The target is a [histone H3]-lysine(4) N-trimethyltransferase from a Candidatus Woesearchaeota archaeon.

Target sequence: MIKQKSRIHGYGIFAERKIAKNEEFYKIPLDNILGHNAPKAAHIGDGLYVLDEKVLNWVNHSCEPNSAIDLGKTVLYALREIASGEEITVDYDKTEGEGDKIPCNCGSRLCRGYFTGLV

Starting minibinder: GKEKEFEKKRKERERIARVMKRIEKAKERLEKKYRVSISPPFDEPGATMTIELVSRDGKFRFTAEFKAEDIERAIKKLFRAIKLLERRLQ

Backbone model:
Amino acid sequence: MIKQKSRIHGYGIFAERKIAKNEEFYKIPLDNILGHNAPKAAHIGDGLYVLDEKVLNWVNHSCEPNSAIDLGKTVLYALREIASGEEITVDYDKTEGEGDKIPCNCGSRLCRGYFTGLV
Amino acid sequence: GKEKEFEKKRKERERIARVMKRIEKAKERLEKKYRVSISPPFDEPGATMTIELVSRDGKFRFTAEFKAEDIERAIKKLFRAIKLLERRLQ
């Protein structure tokens, strides 16, 4: 995975190879866990949040994502096949329990216009 | 006035001391895996306190901020959340 300029927002994370449907392609590091929400933090269950400045902080939201966070295993996995060069996205509304509404520019025809988080 | 405010602060310090004693019991279970610190030394209402737990292999680091008046609830929630995470990762 590589960090590059995104059409969605700022920088994003992009696949460097084909990723198979249901493949667990990223293990989220747990060396910086917060017991409270914070900007760029991702909820990993039970009121715990992770800051991962190399990857997860840069994964953008989409209302039609190609990836998801598995809270039980603390991994990213593919919801469908992801092509090399495709931006990796998740639906943060499915994992964030609280936060502000952030304007969404994911470009999906099913875009809700916002997603939940602290940015 | 001052006597009521002084007495209120004294009772709150006593309550917090009892909570810290209970936390010490829970801490014994975690000390096999984590070093636990709470700072700054607390005891004023409204003060922000930080708890940090670091696993001995450095793989897990937990940090939480809470207000002194919420200390009992905040620490109970944090320790429970850590236990649940550990079970999920085994």

Every structure here, and the effect of every sequence change, comes from computational prediction rather than measurement.

We begin with the binder's alanine 64 to proline, which, scored against the target, gives a large loss in predicted affinity. Ala64 sits in the binder's third strand and only grazes the target's Gly35 and His36, yet with proline the model finds no convincing way to dock. Proline restricts the backbone and has no amide hydrogen, so it probably distorts this strand, which pairs with a target loop. The starting design remains the reference, our best design so far.

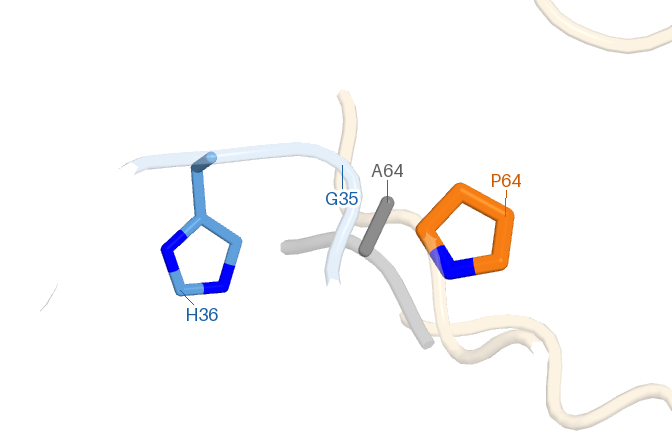
Alanine 64 to proline beside the target's Gly35 and His36, with the old side chain gray, the new one orange and target residues blue. These views use one predicted model apiece and draw its polar contacts as dashes; the text counts only contacts that most of the models share.

Under phenylalanine 62 to leucine, predicted affinity goes down. Phe62, on the same strand, rests against the target's Ile33, while the variant has no reliable pose. Leucine is also hydrophobic, so the size or flat shape of the ring seems to matter. We keep phenylalanine.

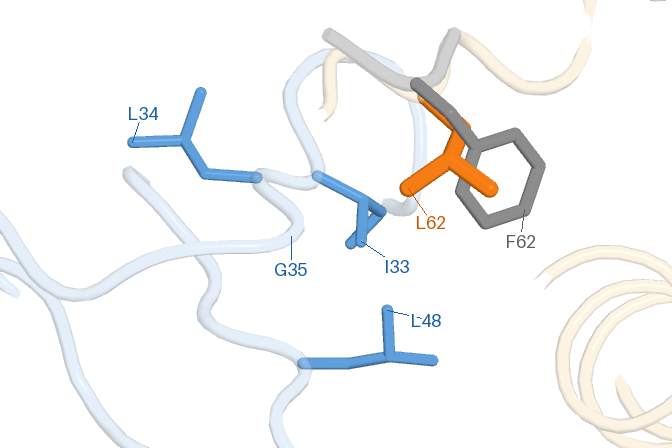
Phenylalanine 62 to leucine, with the target's Ile33, Leu34, Gly35 and Leu48.

As a result of isoleucine 51 to leucine, modelled affinity increases. Neither side chain, in the binder's second strand, makes lasting contact with the target, but the pose shifts. The binder's Phe62 gains packing against the target's Leu34, Gly35 and Leu48. In the second helix, Leu84 and Leu85 leave the target's Asp46 and Leu48 respectively, and Arg88 loses its hydrogen bond to the target's Ile44 backbone. The benefit is presumably indirect, through how the binder packs internally and seats itself. This variant becomes the reference.

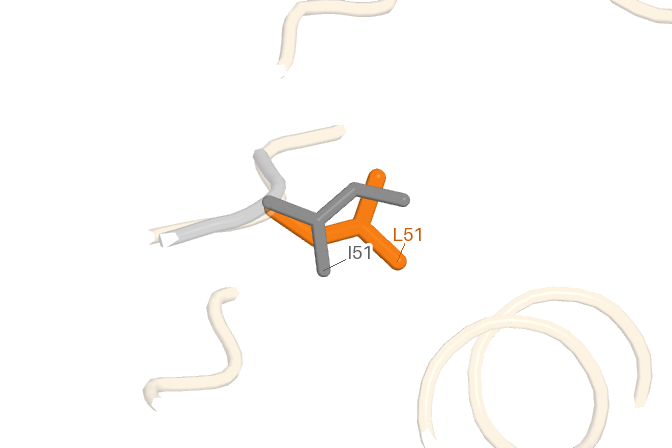
Isoleucine 51 to leucine, with no target residue near enough to draw.

For arginine 88 to proline, the model expects binding to hold. In the reference, Arg88 lies against the target's Lys27 and Leu30 and hydrogen-bonds to Thr74 and the Ile28 backbone. Proline keeps none of this. Why so little cost? It may help that a positive charge near Lys27 is gone, and that proline comes at the very end of the helix. Other contacts also rearrange, with the binder's Ala64 and Leu85 meeting the target's Gly35 and Ile33 as Phe62 leaves Leu48. The reference keeps arginine.

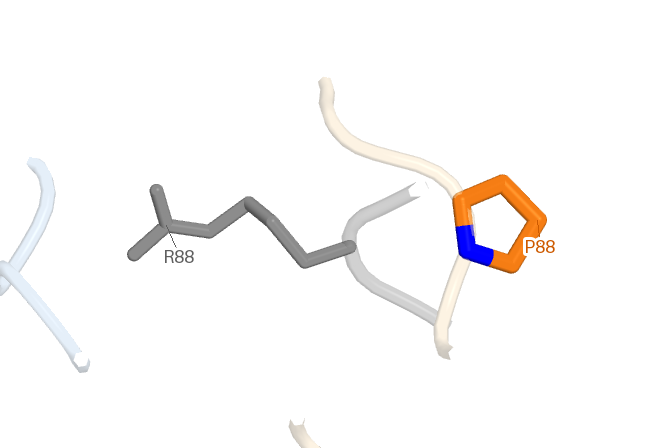
Arginine 88 to proline, with the old binder laid onto the new pose and no target residue in range.

Think of threonine 63 to tyrosine, together with arginine 80 to histidine, as a major downgrade to predicted binding. The binder's Thr63 makes backbone hydrogen bonds with the target's Ile33 and Gly35, while Arg80, in the second helix, lies against the target's Asp46 and bonds to its backbone. The double variant cannot be placed with confidence, and by itself it does not tell us which substitution is responsible. The reference stands.

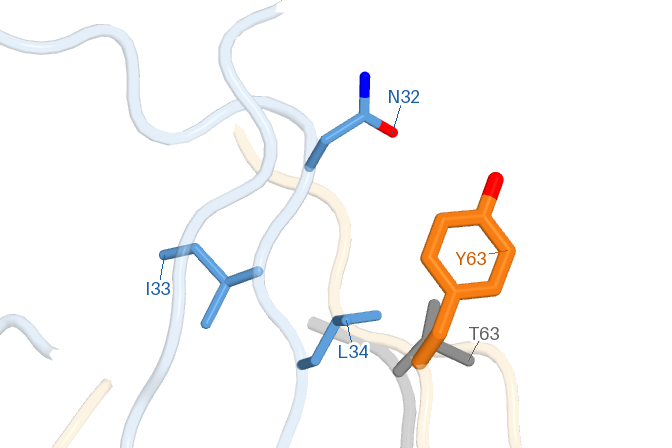
Threonine 63 to tyrosine in the double variant, near the target's Asn32, Ile33 and Leu34.

Threonine 63 to tyrosine alone, scored against the target, gives a gain in computed affinity. Tyr63 keeps both backbone bonds and adds packing against the target's Leu34 and His36, plausibly because its broad ring covers surface that threonine cannot reach. The binder's Ala64 settles against Gly35, although Arg61 loses its contacts with the target's Leu30 and Asp31, and Phe62 leaves Leu34. Tyr63 joins the reference, and the previous loss now points to His80, alone or in combination.

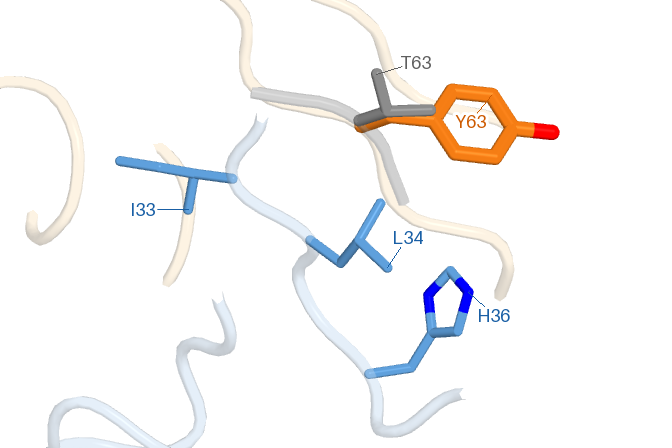
Threonine 63 to tyrosine, with the target's Ile33, Leu34 and His36.

Under the binder's leucine 30 to isoleucine, predicted affinity holds steady. This position is in the first helix, and neither residue has a persistent target contact. The helix apparently accepts either shape, and we keep leucine.

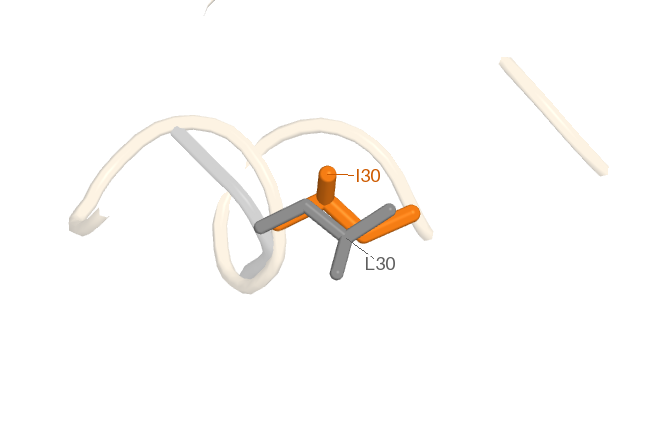
The binder's leucine 30 to isoleucine, with no target residue close enough to show.

With alanine 64 to threonine, modelled affinity holds. Threonine preserves the packing on the target's Gly35 and adds hydrogen bonds to that residue's backbone and to His36. Meanwhile, the binder's Lys77 and Arg88 lose their packing on the target's Gly47 and Lys27. New hydrogen bonds need not bring a net gain, since polar groups must give up water to form them. Alanine stays.

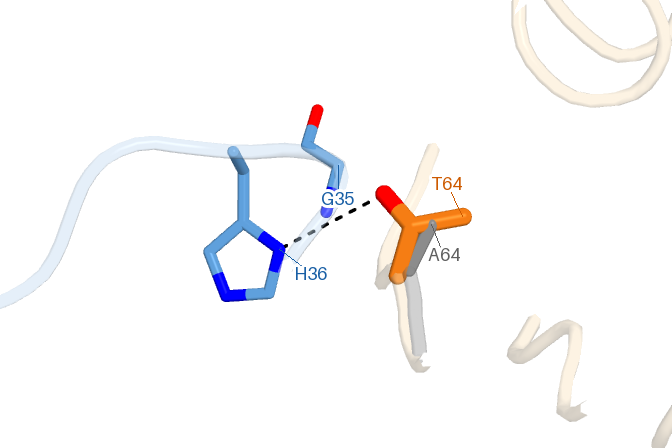
Alanine 64 to threonine, beside the target's Gly35 and His36.

For glutamate 31 to alanine, the model expects binding to stay about level. This is another position in the binder's first helix that stays clear of the target before and after, so its charge seems to matter little. The reference is unchanged.

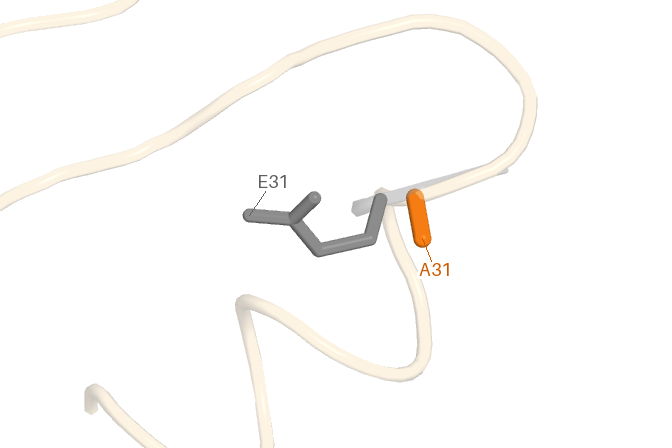
The binder's glutamate 31 to alanine, with no target residue in range.

Think of glutamate 65 to proline as a steep downgrade to expected binding. Glu65, in the binder's third strand, packs against the target's His36 and hydrogen-bonds to it through its own backbone. The variant has no dependable pose. Proline may disturb that backbone bond, and it also removes the glutamate side chain, so either could be the cause. We retain glutamate.

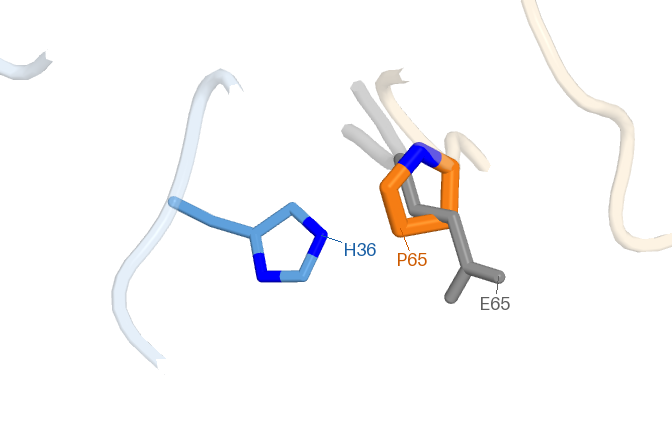
Glutamate 65 to proline, next to the target's His36.

Phenylalanine 62 to aspartate, scored against the target, gives a large loss in predicted affinity. The binder's ring now lies against the target's Ile33, Gly35 and Leu48, and with aspartate no credible complex emerges. Burying a charge on this nonpolar patch should be costly. Taken with the milder loss for leucine, this suggests a site that wants a large hydrophobic ring, and Phe62 stays.

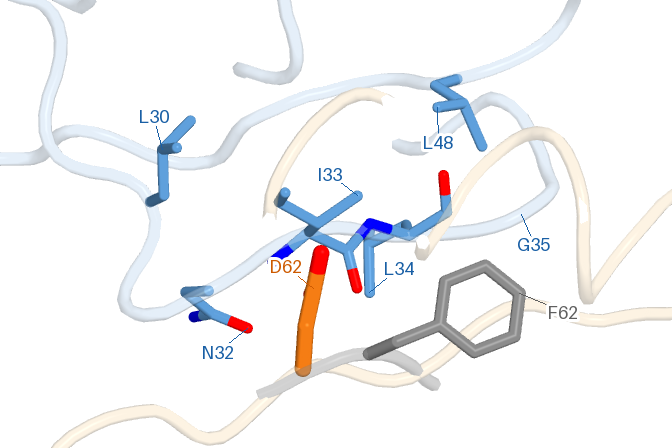
Phenylalanine 62 to aspartate, laid onto the reference pose near the target's Ile33, Gly35 and Leu48.

Under arginine 87 to tyrosine plus arginine 88 to tyrosine, computed affinity goes down sharply. The binder's Arg87 only brushes the target's Gly72, and Tyr87 makes no stable contact. Tyr88 still packs on the target's Lys27 and Leu30 but lacks the bonds to Ile28 and Thr74, and the binder's Phe60 comes away from the target's Leu30. Recall that proline at 88 loses those bonds at little cost, so they are an incomplete explanation. The added bulk may interfere, but we cannot separate the two substitutions, and we adopt neither.

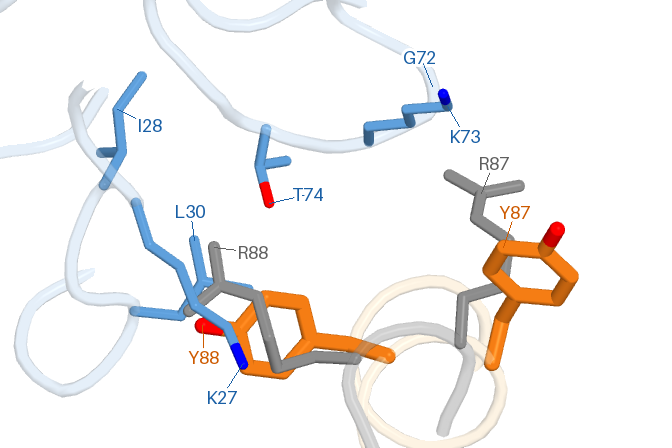
Arginines 87 and 88 to tyrosine, with the target's Lys27, Ile28, Leu30, Gly72 and Thr74.

As a result of lysine 77 to arginine, predicted affinity decreases greatly. From the binder's second helix, Lys77 packs against the target's Gly35, Gly47 and Leu48 and hydrogen-bonds to the Gly35 backbone. Arginine keeps the charge, but the model can no longer settle on a pose. Its wider, flat tip may not fit where lysine's compact amine does. Lysine remains.

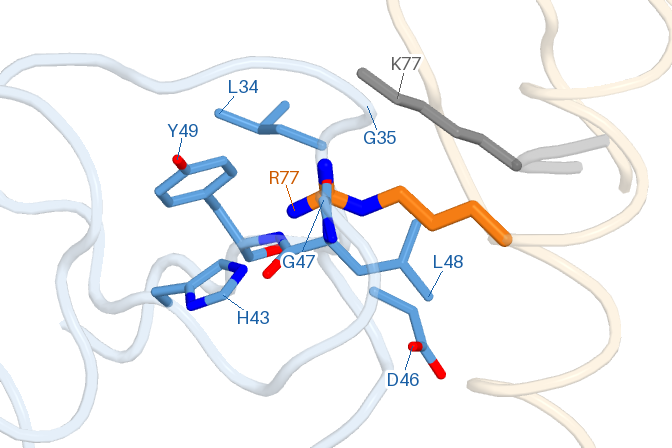
Lysine 77 to arginine, laid onto the reference pose beside the target's Gly35, Gly47 and Leu48.

For glutamate 65 to aspartate, the model expects binding to fall a long way. Aspartate has the same charge and could in principle make the same backbone bond to the target's His36, yet the docking becomes uncertain. So the trouble at this binder position goes beyond proline. Perhaps glutamate's length is needed to pack on His36, or perhaps both replacements suit a strand poorly. We keep Glu65.

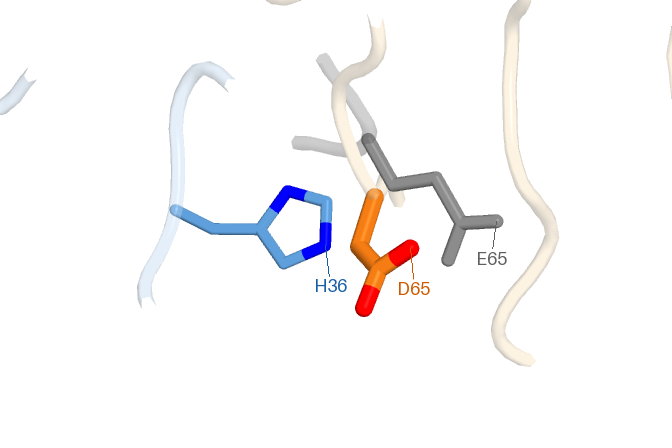
Glutamate 65 to aspartate, next to the target's His36.

Think of valine 19 to glutamate as a severe downgrade to modelled binding. Val19, in the binder's first helix, has no regular contact with the target, so contacts do not explain why the variant lacks a trustworthy pose. One possibility is that the charge disrupts the binder's own hydrophobic packing. Valine stays.

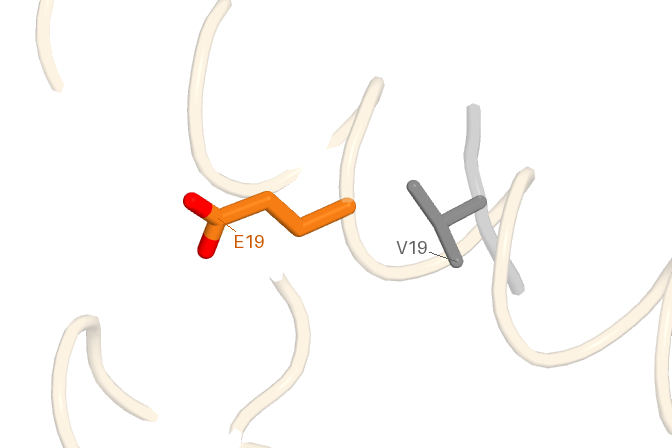
Valine 19 to glutamate, laid onto the reference pose with no target residue nearby.

Arginine 80 to lysine, scored against the target, gives a heavy loss in expected affinity. The binder's Arg80 packs on the target's Asp46 and bonds to its backbone, whereas the lysine variant yields no convincing complex. Positive charge alone appears insufficient. Arginine's reach and its several hydrogen-bond donors may be what counts, which would also fit the earlier histidine result. We retain Arg80.

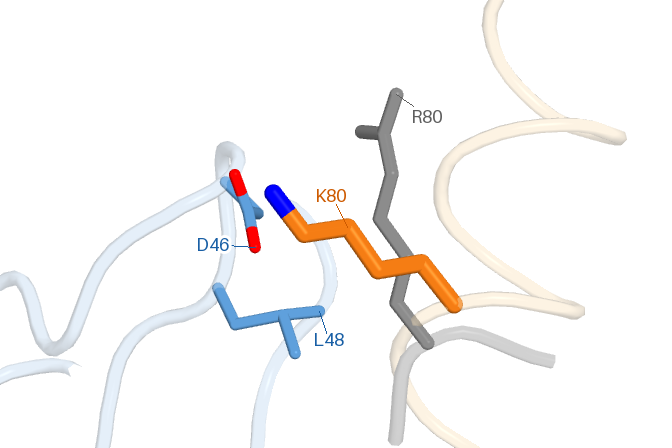
Arginine 80 to lysine, laid onto the reference pose near the target's Asp46 and Leu48.

Under methionine 49 to valine together with isoleucine 75 to phenylalanine, predicted affinity goes up. These positions lie in the binder's second strand and second helix, and neither holds a target contact before or after. The binder's Arg61 regains its backbone bond with the target's Leu30 and its packing on Asp31, while Phe62, Tyr63 and Ala64 lose packing on Leu48, His36 and Gly35 respectively. Internal repacking may be adjusting the fit, though neither substitution can be credited alone. Both enter the reference.

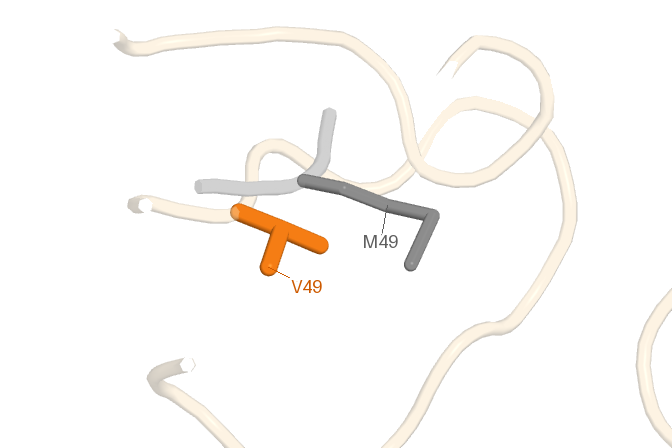
Methionine 49 to valine from the double variant, with no target residue close enough to draw.

That reference is the best design overall, carrying Val49, Leu51, Tyr63 and Phe75. Its interface is modelled with confidence, and its predicted binding is far better than at the start.

Final sequence: GKEKEFEKKRKERERIARVMKRIEKAKERLEKKYRVSISPPFDEPGATVTLELVSRDGKFRFYAEFKAEDIERAFKKLFRAIKLLERRLQ

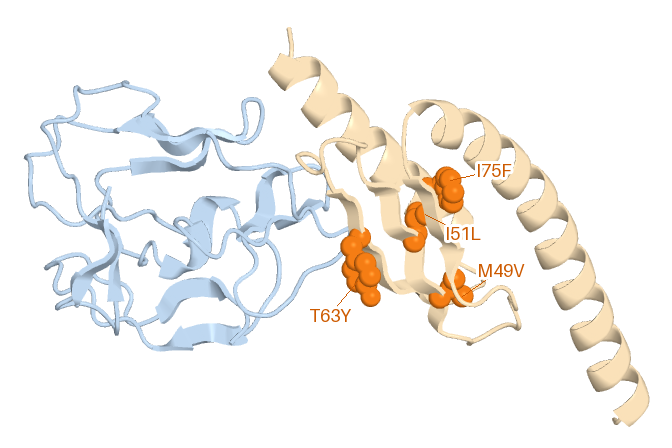
The final complex, with the target pale blue, the binder pale orange and the side chains that differ from the start as orange spheres.

So what does this target want? The predictions favor a binder strand, residues 61 to 65, that hydrogen-bonds along the target's loop from Leu30 to His36. They favor phenylalanine at 62, tyrosine at 63 to cover the target's Leu34, and glutamate at 65 beside His36, with either alanine or threonine at 64. From the second helix, they favor lysine at 77 and arginine at 80, reaching the backbones of the target's Gly35 and Asp46. The binder's Phe60, Ala81 and Leu84 add nonpolar packing across the target's Leu30, Ile33 and Leu48, though these positions are never varied. Arg88 makes contacts but appears dispensable.

The predictions argue against proline in the pairing strand, leucine or aspartate at 62, glutamate at 19, and paired tyrosines at 87 and 88. Even swaps that preserve charge fare badly at 65, 77 and 80. Finally, they favor attention to the hydrophobic residues behind the interface, since three of the four retained substitutions make no steady contact with the target.